# Mutating a minibinder against dual specificity protein phosphatase 23

The starting design is a 68-residue minibinder that lays its first helix and the preceding loop against dual specificity protein phosphatase 23.

Target sequence: MMQMLVELVYGLYMLVSCNQGPVSMAERPSSFSWVIQGKLCALAFPHRAENIRWLYKEGVRHLVSLTYRLPPVDSCPNLNSIHMKIEDFTPPTIEQVDRFIHIVESNSIIGEAVAVHCQWGRGRTGTMIACYFVKTRKISGQEAIEEIRRIRPGSIETYDQEKMVIQYYQQLKSRGEV

Starting binder: MKLEFRIPTVSPEDYSDDEIIDYLIKYAYYKIVSHFKRNNLDLKLVPELMKKVKVYKKGDYWYVEMHN

Predicted complex (target, then binder):
Amino acid sequence: MMQMLVELVYGLYMLVSCNQGPVSMAERPSSFSWVIQGKLCALAFPHRAENIRWLYKEGVRHLVSLTYRLPPVDSCPNLNSIHMKIEDFTPPTIEQVDRFIHIVESNSIIGEAVAVHCQWGRGRTGTMIACYFVKTRKISGQEAIEEIRRIRPGSIETYDQEKMVIQYYQQLKSRGEV
Amino acid sequence: MKLEFRIPTVSPEDYSDDEIIDYLIKYAYYKIVSHFKRNNLDLKLVPELMKKVKVYKKGDYWYVEMHN
Repeated sequence: MMQMLVELVYGLYMLVSCNQGPVSMAERPSSFSWVIQGKLCALAFPHRAENIRWLYKEGVRHLVSLTYRLPPVDSCPNLNSIHMKIEDFTPPTIEQVDRFIHIVESNSIIGEAVAVHCQWGRGRTGTMIACYFVKTRKISGQEAIEEIRRIRPGSIETYDQEKMVIQYYQQLKSRGEV
Repeated sequence: MKLEFRIPTVSPEDYSDDEIIDYLIKYAYYKIVSHFKRNNLDLKLVPELMKKVKVYKKGDYWYVEMHN
């Protein structure tokens, strides 16, 4: 048991910033960052109408919500709201991953950025983006996990989420797509 | 030795203390379960390990720890 605790310490150590700093706190949603500038961004749950309007001002046109409840999207009717529910701490399905990638790529062609969020912007959001990297960068699941964790520390929270990213790579190989 | 994971203190307007505590307890649970699954360990031991998990706020950060 004590040896397992030592290994868990090294596996659980992480520094994540959720403090928004001195920027206008009412406008910018928590944990916002561009994953690919002008194309794909991630955030925690945007609780306030001002958060939704800020995303639109920042260039976001499509918001993919992975939570059970939607954020206050009615405050900005020109923002396209896409609801794609995933249970907290679980992976997306392959069909959800394929749909998400299609949304990002098809809207990138017309210069419209996509945002994706869950409750904390880490587990479900990070898993989805890692799968996006697997498909679009043709890299292994492990490389994709490492990349999203570099960009957004703390991304991908569970073993089952990690396995989904690795499984997605194998799925694409069997489909002849990587 | 302590198990340590931290997140910065978040805006009270966005997340309540209770929501952060609930998240960090679940985070620790799933990290322990993930470790056990990865190492093919007996999941029946996880509830006892969870009794050693502590969540608290200190300065600009929330912490989750597990003590020896």

All structures and binding outcomes here are computed, not measured.

Binder Y15, I20 and Y23 gather around target W120, and Y23 also hydrogen bonds to target R122 and E157. Farther along the helix, binder K26 and Y30 rest on target F89, while S34, K37 and R38 meet target Y159. This is our initial working design, against which mutants are compared until one replaces it.

## 1. L3F

As a variant of the working design, L3F is predicted to bind about equally well. Leucine on the first strand touches target L12, whereas phenylalanine finds no lasting partner and the pose shifts. That contact looks dispensable, and L3 stays.

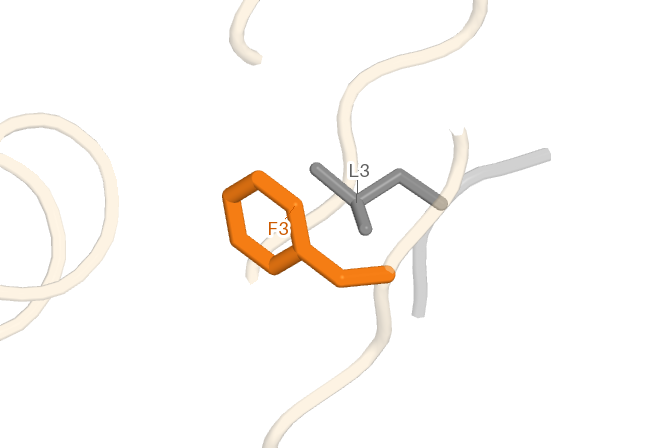
L3F with the old binder overlaid on the new pose, the old side chain gray and the new orange; target residues, otherwise blue, are too distant to appear. Only one of the repeated predictions is pictured each time, with dashes for its possible hydrogen bonds; some don't hold up in repeat predictions, and the text doesn't count them.

## 2. S34Y

Binding is modelled for S34Y, which neither helps nor hurts. Tyrosine still contacts target Y159 but trades serine's hydrogen bond to that backbone for one to target E162. The binder shifts and its R38 loses a salt bridge to the same glutamate, so gains and losses may cancel. S34 stays.

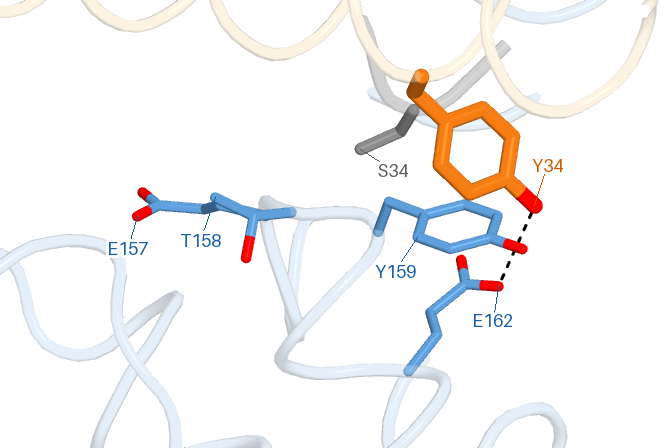
S34Y beside target E157, T158, Y159 and E162.

## 3. Y15A + I20M

Computed for Y15A + I20M: weaker binding. Both positions still touch target W120 in a shifted pose, but alanine gives up tyrosine's packing against target H47 and Q119 and its hydrogen bond to the latter's backbone. Losing the ring is a plausible cause, though methionine may contribute. Neither is kept.

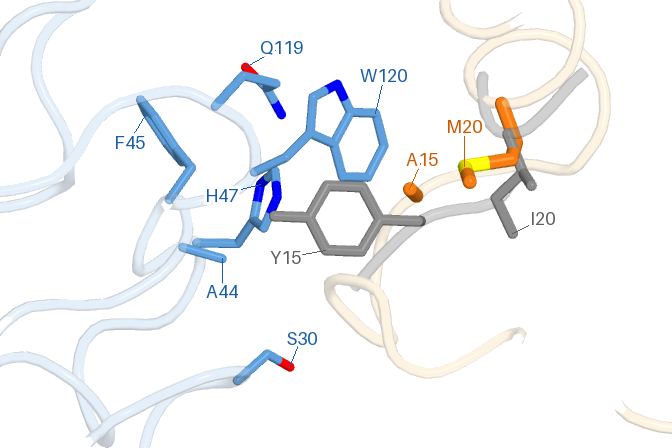
Y15A + I20M with target H47, Q119 and W120.

## 4. F5Y + N68D

The F5Y + N68D mutant is expected to be an equally effective binder. Position 5 goes from leaning on target R122 to hydrogen bonding with it, while the pose moves and binder Y23 loses its own bond there, perhaps an even trade. Residue 68 has no stable contact in either form. The working design stands.

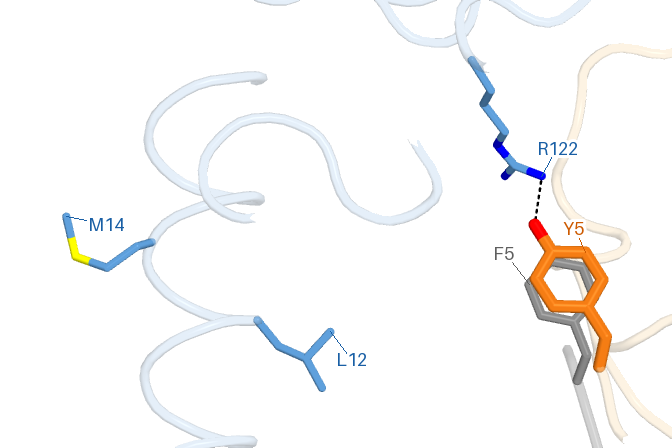
F5Y near target L12, M14 and R122.

## 5. Y15W + Y23K

Binding is evaluated for Y15W + Y23K, which is predicted to hurt badly. The two tyrosines normally flank target W120 and hydrogen bond to target Q119, R122 and E157. The mutant cannot be placed reliably, so its contacts are unknown and the blame cannot be divided. Both tyrosines stay.

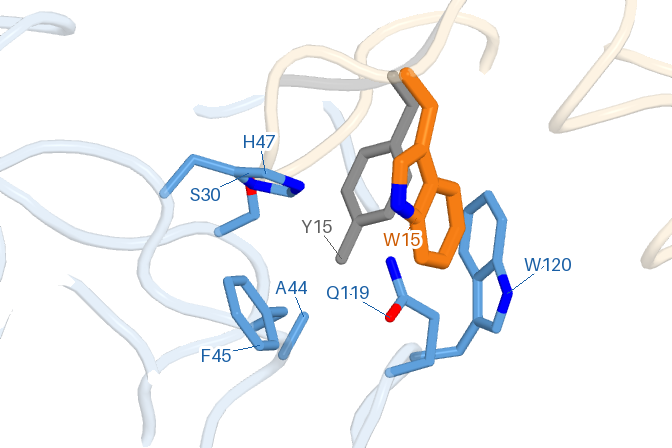
Y15W, with the mutant overlaid on the earlier pose, near target H47, Q119 and W120.

## 6. K26V

Computed for K26V: weaker binding, so lysine stays. Either side chain touches target F89, though the pose changes, and the contacts offer no clear explanation. Short, beta-branched valine may cover the ring less well or suit the helix poorly.

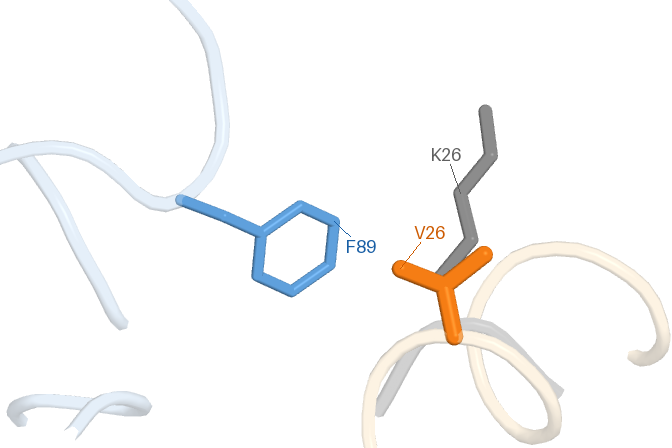
K26V against target F89.

## 7. I20T

As a variant of the working design, I20T is a far stronger predicted binder. Threonine touches target W120 as isoleucine does, but the binder resettles. Its I7 reaches target R122, and its Y27 and K31 hydrogen bond to the backbone of target G154 and I156, respectively. Binder Y15 stops packing against target Q119, and binder K37 loses its salt bridge to target D160. The smaller side chain probably lets the helix seat better overall. I20T is carried forward.

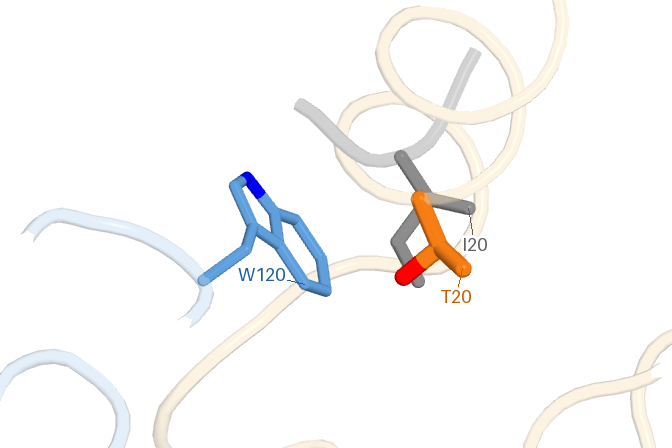
I20T against target W120.

## 8. Y30H + R38K

Binding is modelled for Y30H + R38K, which helps. Histidine keeps a ring against target F89 and T158, while lysine retains the salt bridge to target E162 and adds contact with target Y159. The pose adjusts, bringing new packing from binder F5, Y15 and Y23 but costing two hydrogen bonds to the target backbone. Either mutation could be responsible, and both join the working design.

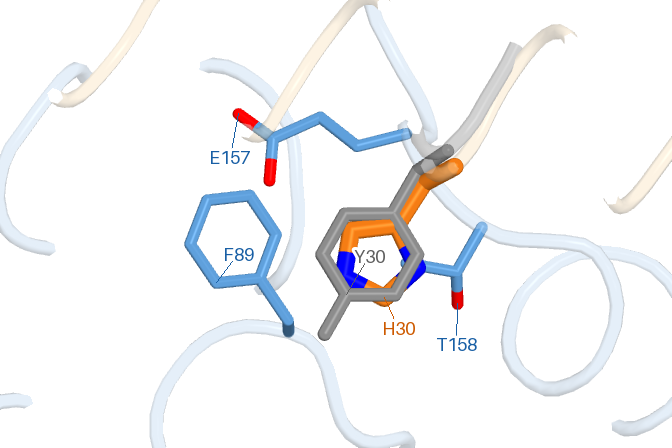
Y30H among target F89, E157 and T158.

## 9. V10P + Y27L

Computed for V10P + Y27L: tighter binding. In the loop, valine has no consistent partner, whereas proline meets target W120 and may also stiffen the backbone. On the helix, leucine takes over tyrosine's packing against target E157. Binder K31 no longer sits near target R149, possibly easing repulsion, though binder F5 and Y23 each shed a contact. The pair is carried forward, with the credit unresolved.

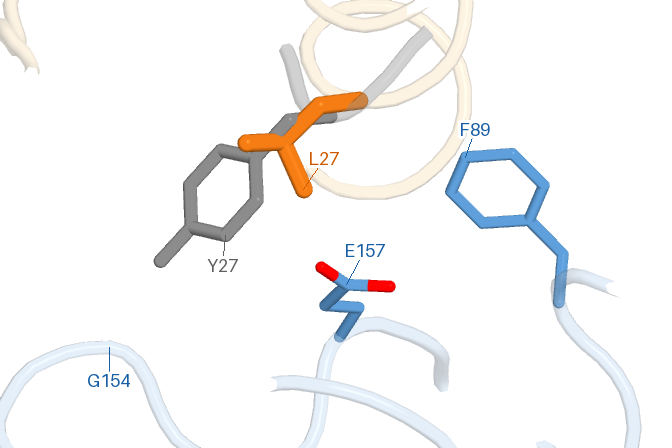
Y27L near target F89, G154 and E157.

## 10. Y15W

On its own, Y15W makes a far weaker predicted binder. Tyrosine now hydrogen bonds to the backbone of target F45 and Q119 and nestles among target H47, Q119 and W120. Tryptophan loses both bonds and lies against target S30, A44 and W120. This pocket appears to need tyrosine's shape and hydroxyl, so Y15 stays.

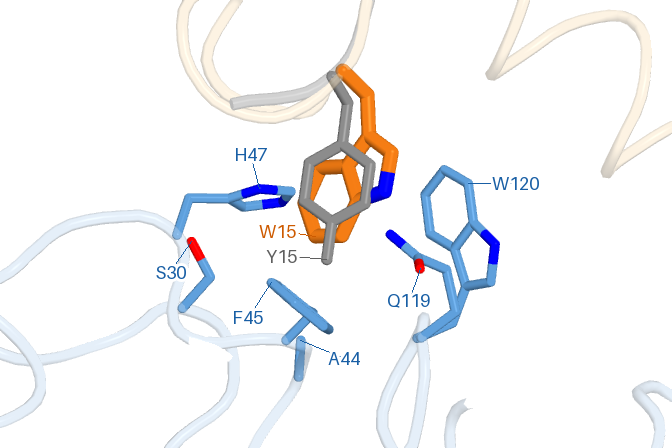
Y15W among target S30, A44, F45, H47, Q119 and W120.

## 11. K26R + H30Y

Binding is evaluated for K26R + H30Y, which makes little predicted difference. Arginine keeps contact with target F89 and adds a salt bridge to target D88, while tyrosine covers target F89 and T158 as histidine does. Binder Y15 loses its packing against target Q119, which might offset the new bridge. Neither mutation is adopted.

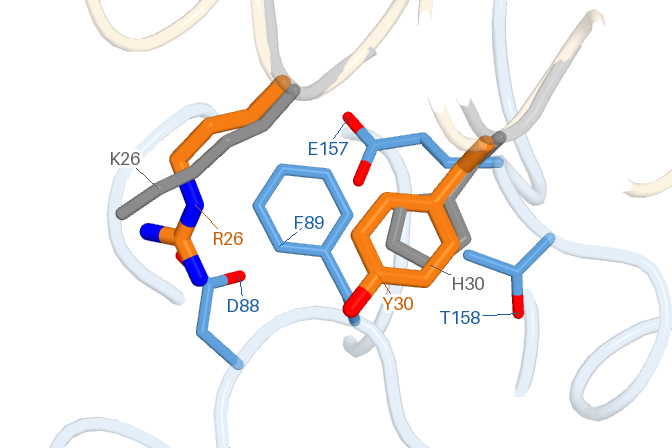
K26R + H30Y with target D88, F89, E157 and T158.

## 12. I7W + S34L

Computed for I7W + S34L: weaker binding. Both larger residues keep their old partners, with tryptophan adding target W120 and leucine adding target E162. However, binder P10 comes off target W120 and binder K38 comes off target Y159. The extra bulk may displace useful neighbors, and the pair is dropped.

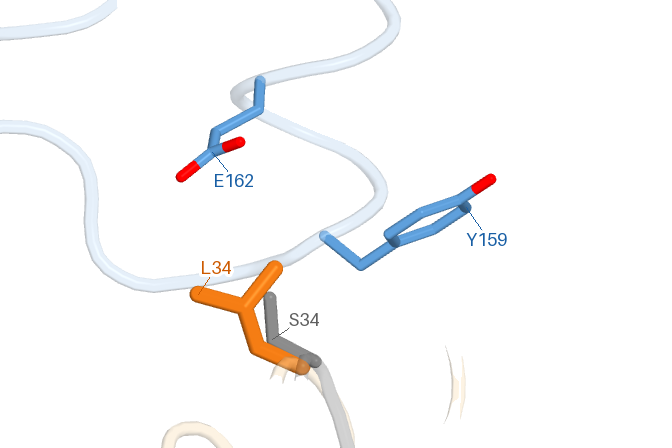
S34L beside target Y159 and E162.

## 13. H30Y + W62Y

As a variant of the working design, H30Y + W62Y is expected to bind about as well. Either ring at position 30 lies against target F89 and T158, and position 62 on the third strand makes no regular target contact before or after. Histidine and tyrosine again look interchangeable, and nothing is carried forward.

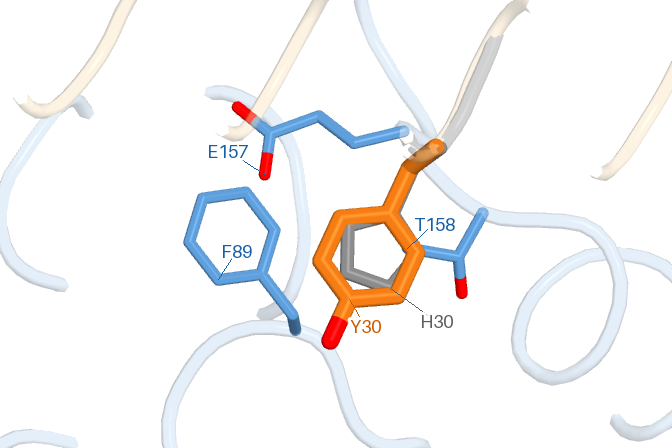
H30Y among target F89, E157 and T158.

## 14. H30L + K37W

Binding is modelled for H30L + K37W, which hurts severely. Leucine holds target F89 but loses target T158. Tryptophan gives up lysine's contact with target Y159, and binder S34 loses that partner too. This end of the helix seems to loosen, through either mutation or both, and neither is kept.

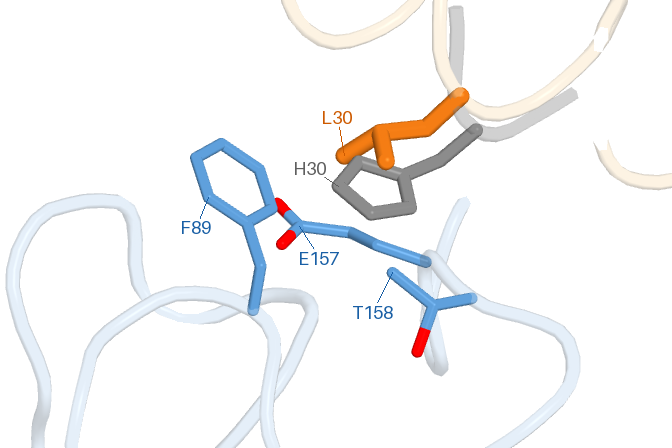
H30L near target F89, E157 and T158.

## 15. I7E + M66N

Computed for I7E + M66N: weaker binding. Glutamate replaces isoleucine's packing against target R122 with a salt bridge, while position 66 has no persistent target contact either way. The bridge may not repay the cost of stripping water from a charge, or asparagine may unsettle the third strand. Both are left behind.

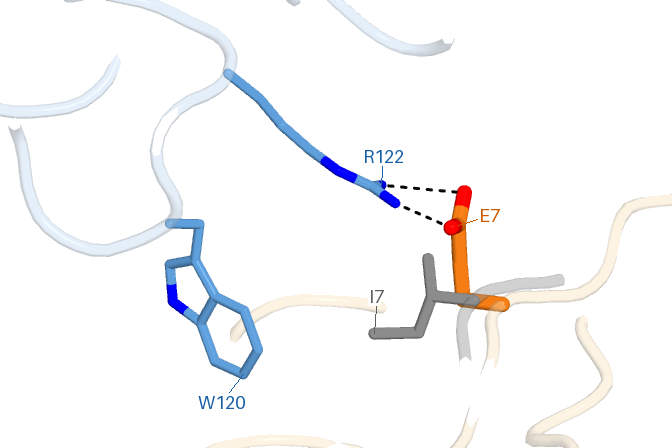
I7E beside target W120 and R122.

## 16. E19G + H30T

The E19G + H30T mutant is predicted to be a much weaker binder. Glycine loses glutamate's hydrogen bond to target Q119, only grazes target W120 and may destabilize the helix. Threonine keeps histidine's partners and adds a hydrogen bond to the backbone of target E157, but lacks a ring. The effects cannot be separated, and the working design stands.

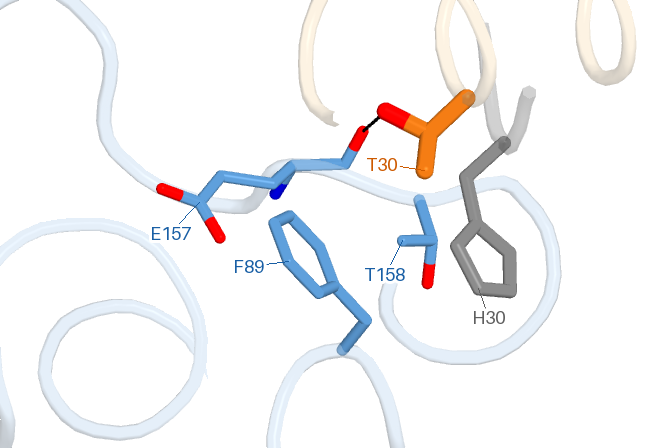
H30T among target F89, E157 and T158.

## 17. H30R

Binding is evaluated for H30R, which is predicted to hurt greatly. Arginine still touches target F89 and T158. Binder D14 and S34 even gain hydrogen bonds, while binder Y15 loses packing against target Q119. These changes hardly explain so large a drop, but a flexible, charged chain may fit poorly where a ring sits well. H30 stays.

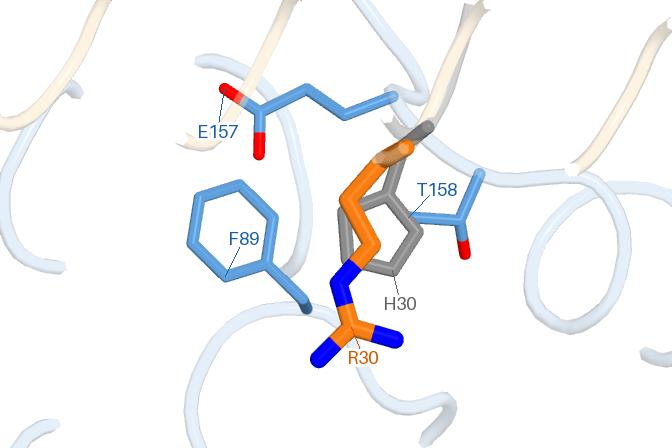
H30R among target F89, E157 and T158.

## What this target wants

The best design overall is mutant 9, carrying V10P + I20T + Y27L + Y30H + R38K. It is predicted to bind far better than the start, with a confidently modelled interface.

Final binder: MKLEFRIPTPSPEDYSDDETIDYLIKLAYHKIVSHFKKNNLDLKLVPELMKKVKVYKKGDYWYVEMHN

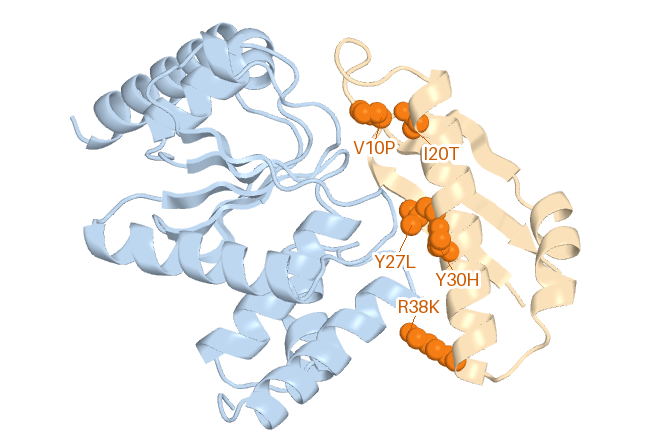
The whole final complex, with the target pale blue, the binder pale orange and side chains that differ from the start as orange spheres.

The predictions favor a close fit around target W120, supplied by binder P10, Y15, T20 and Y23. The clearest preferences are tyrosine at 15, bonded to the target backbone, and small threonine over isoleucine at 20. Binder Y23 bonds to target R122 and E157, and binder E19 to target Q119. Both look worth keeping, although each is changed only in a pair.

Along the helix, the predictions favor lysine or perhaps arginine at 26 and histidine or tyrosine at 30, both positions facing target F89. Binder L27 covers target E157, and binder S34, K37 and K38 surround target Y159, with the positive charge at 38 pairing with target E162.

They disfavor tryptophan at 15, valine at 26 and arginine at 30. Paired mutations also caution against extra bulk at 37, glycine at 19, and a large or charged residue at 7. An added hydrogen bond or salt bridge alone is a poor guide to predicted binding here.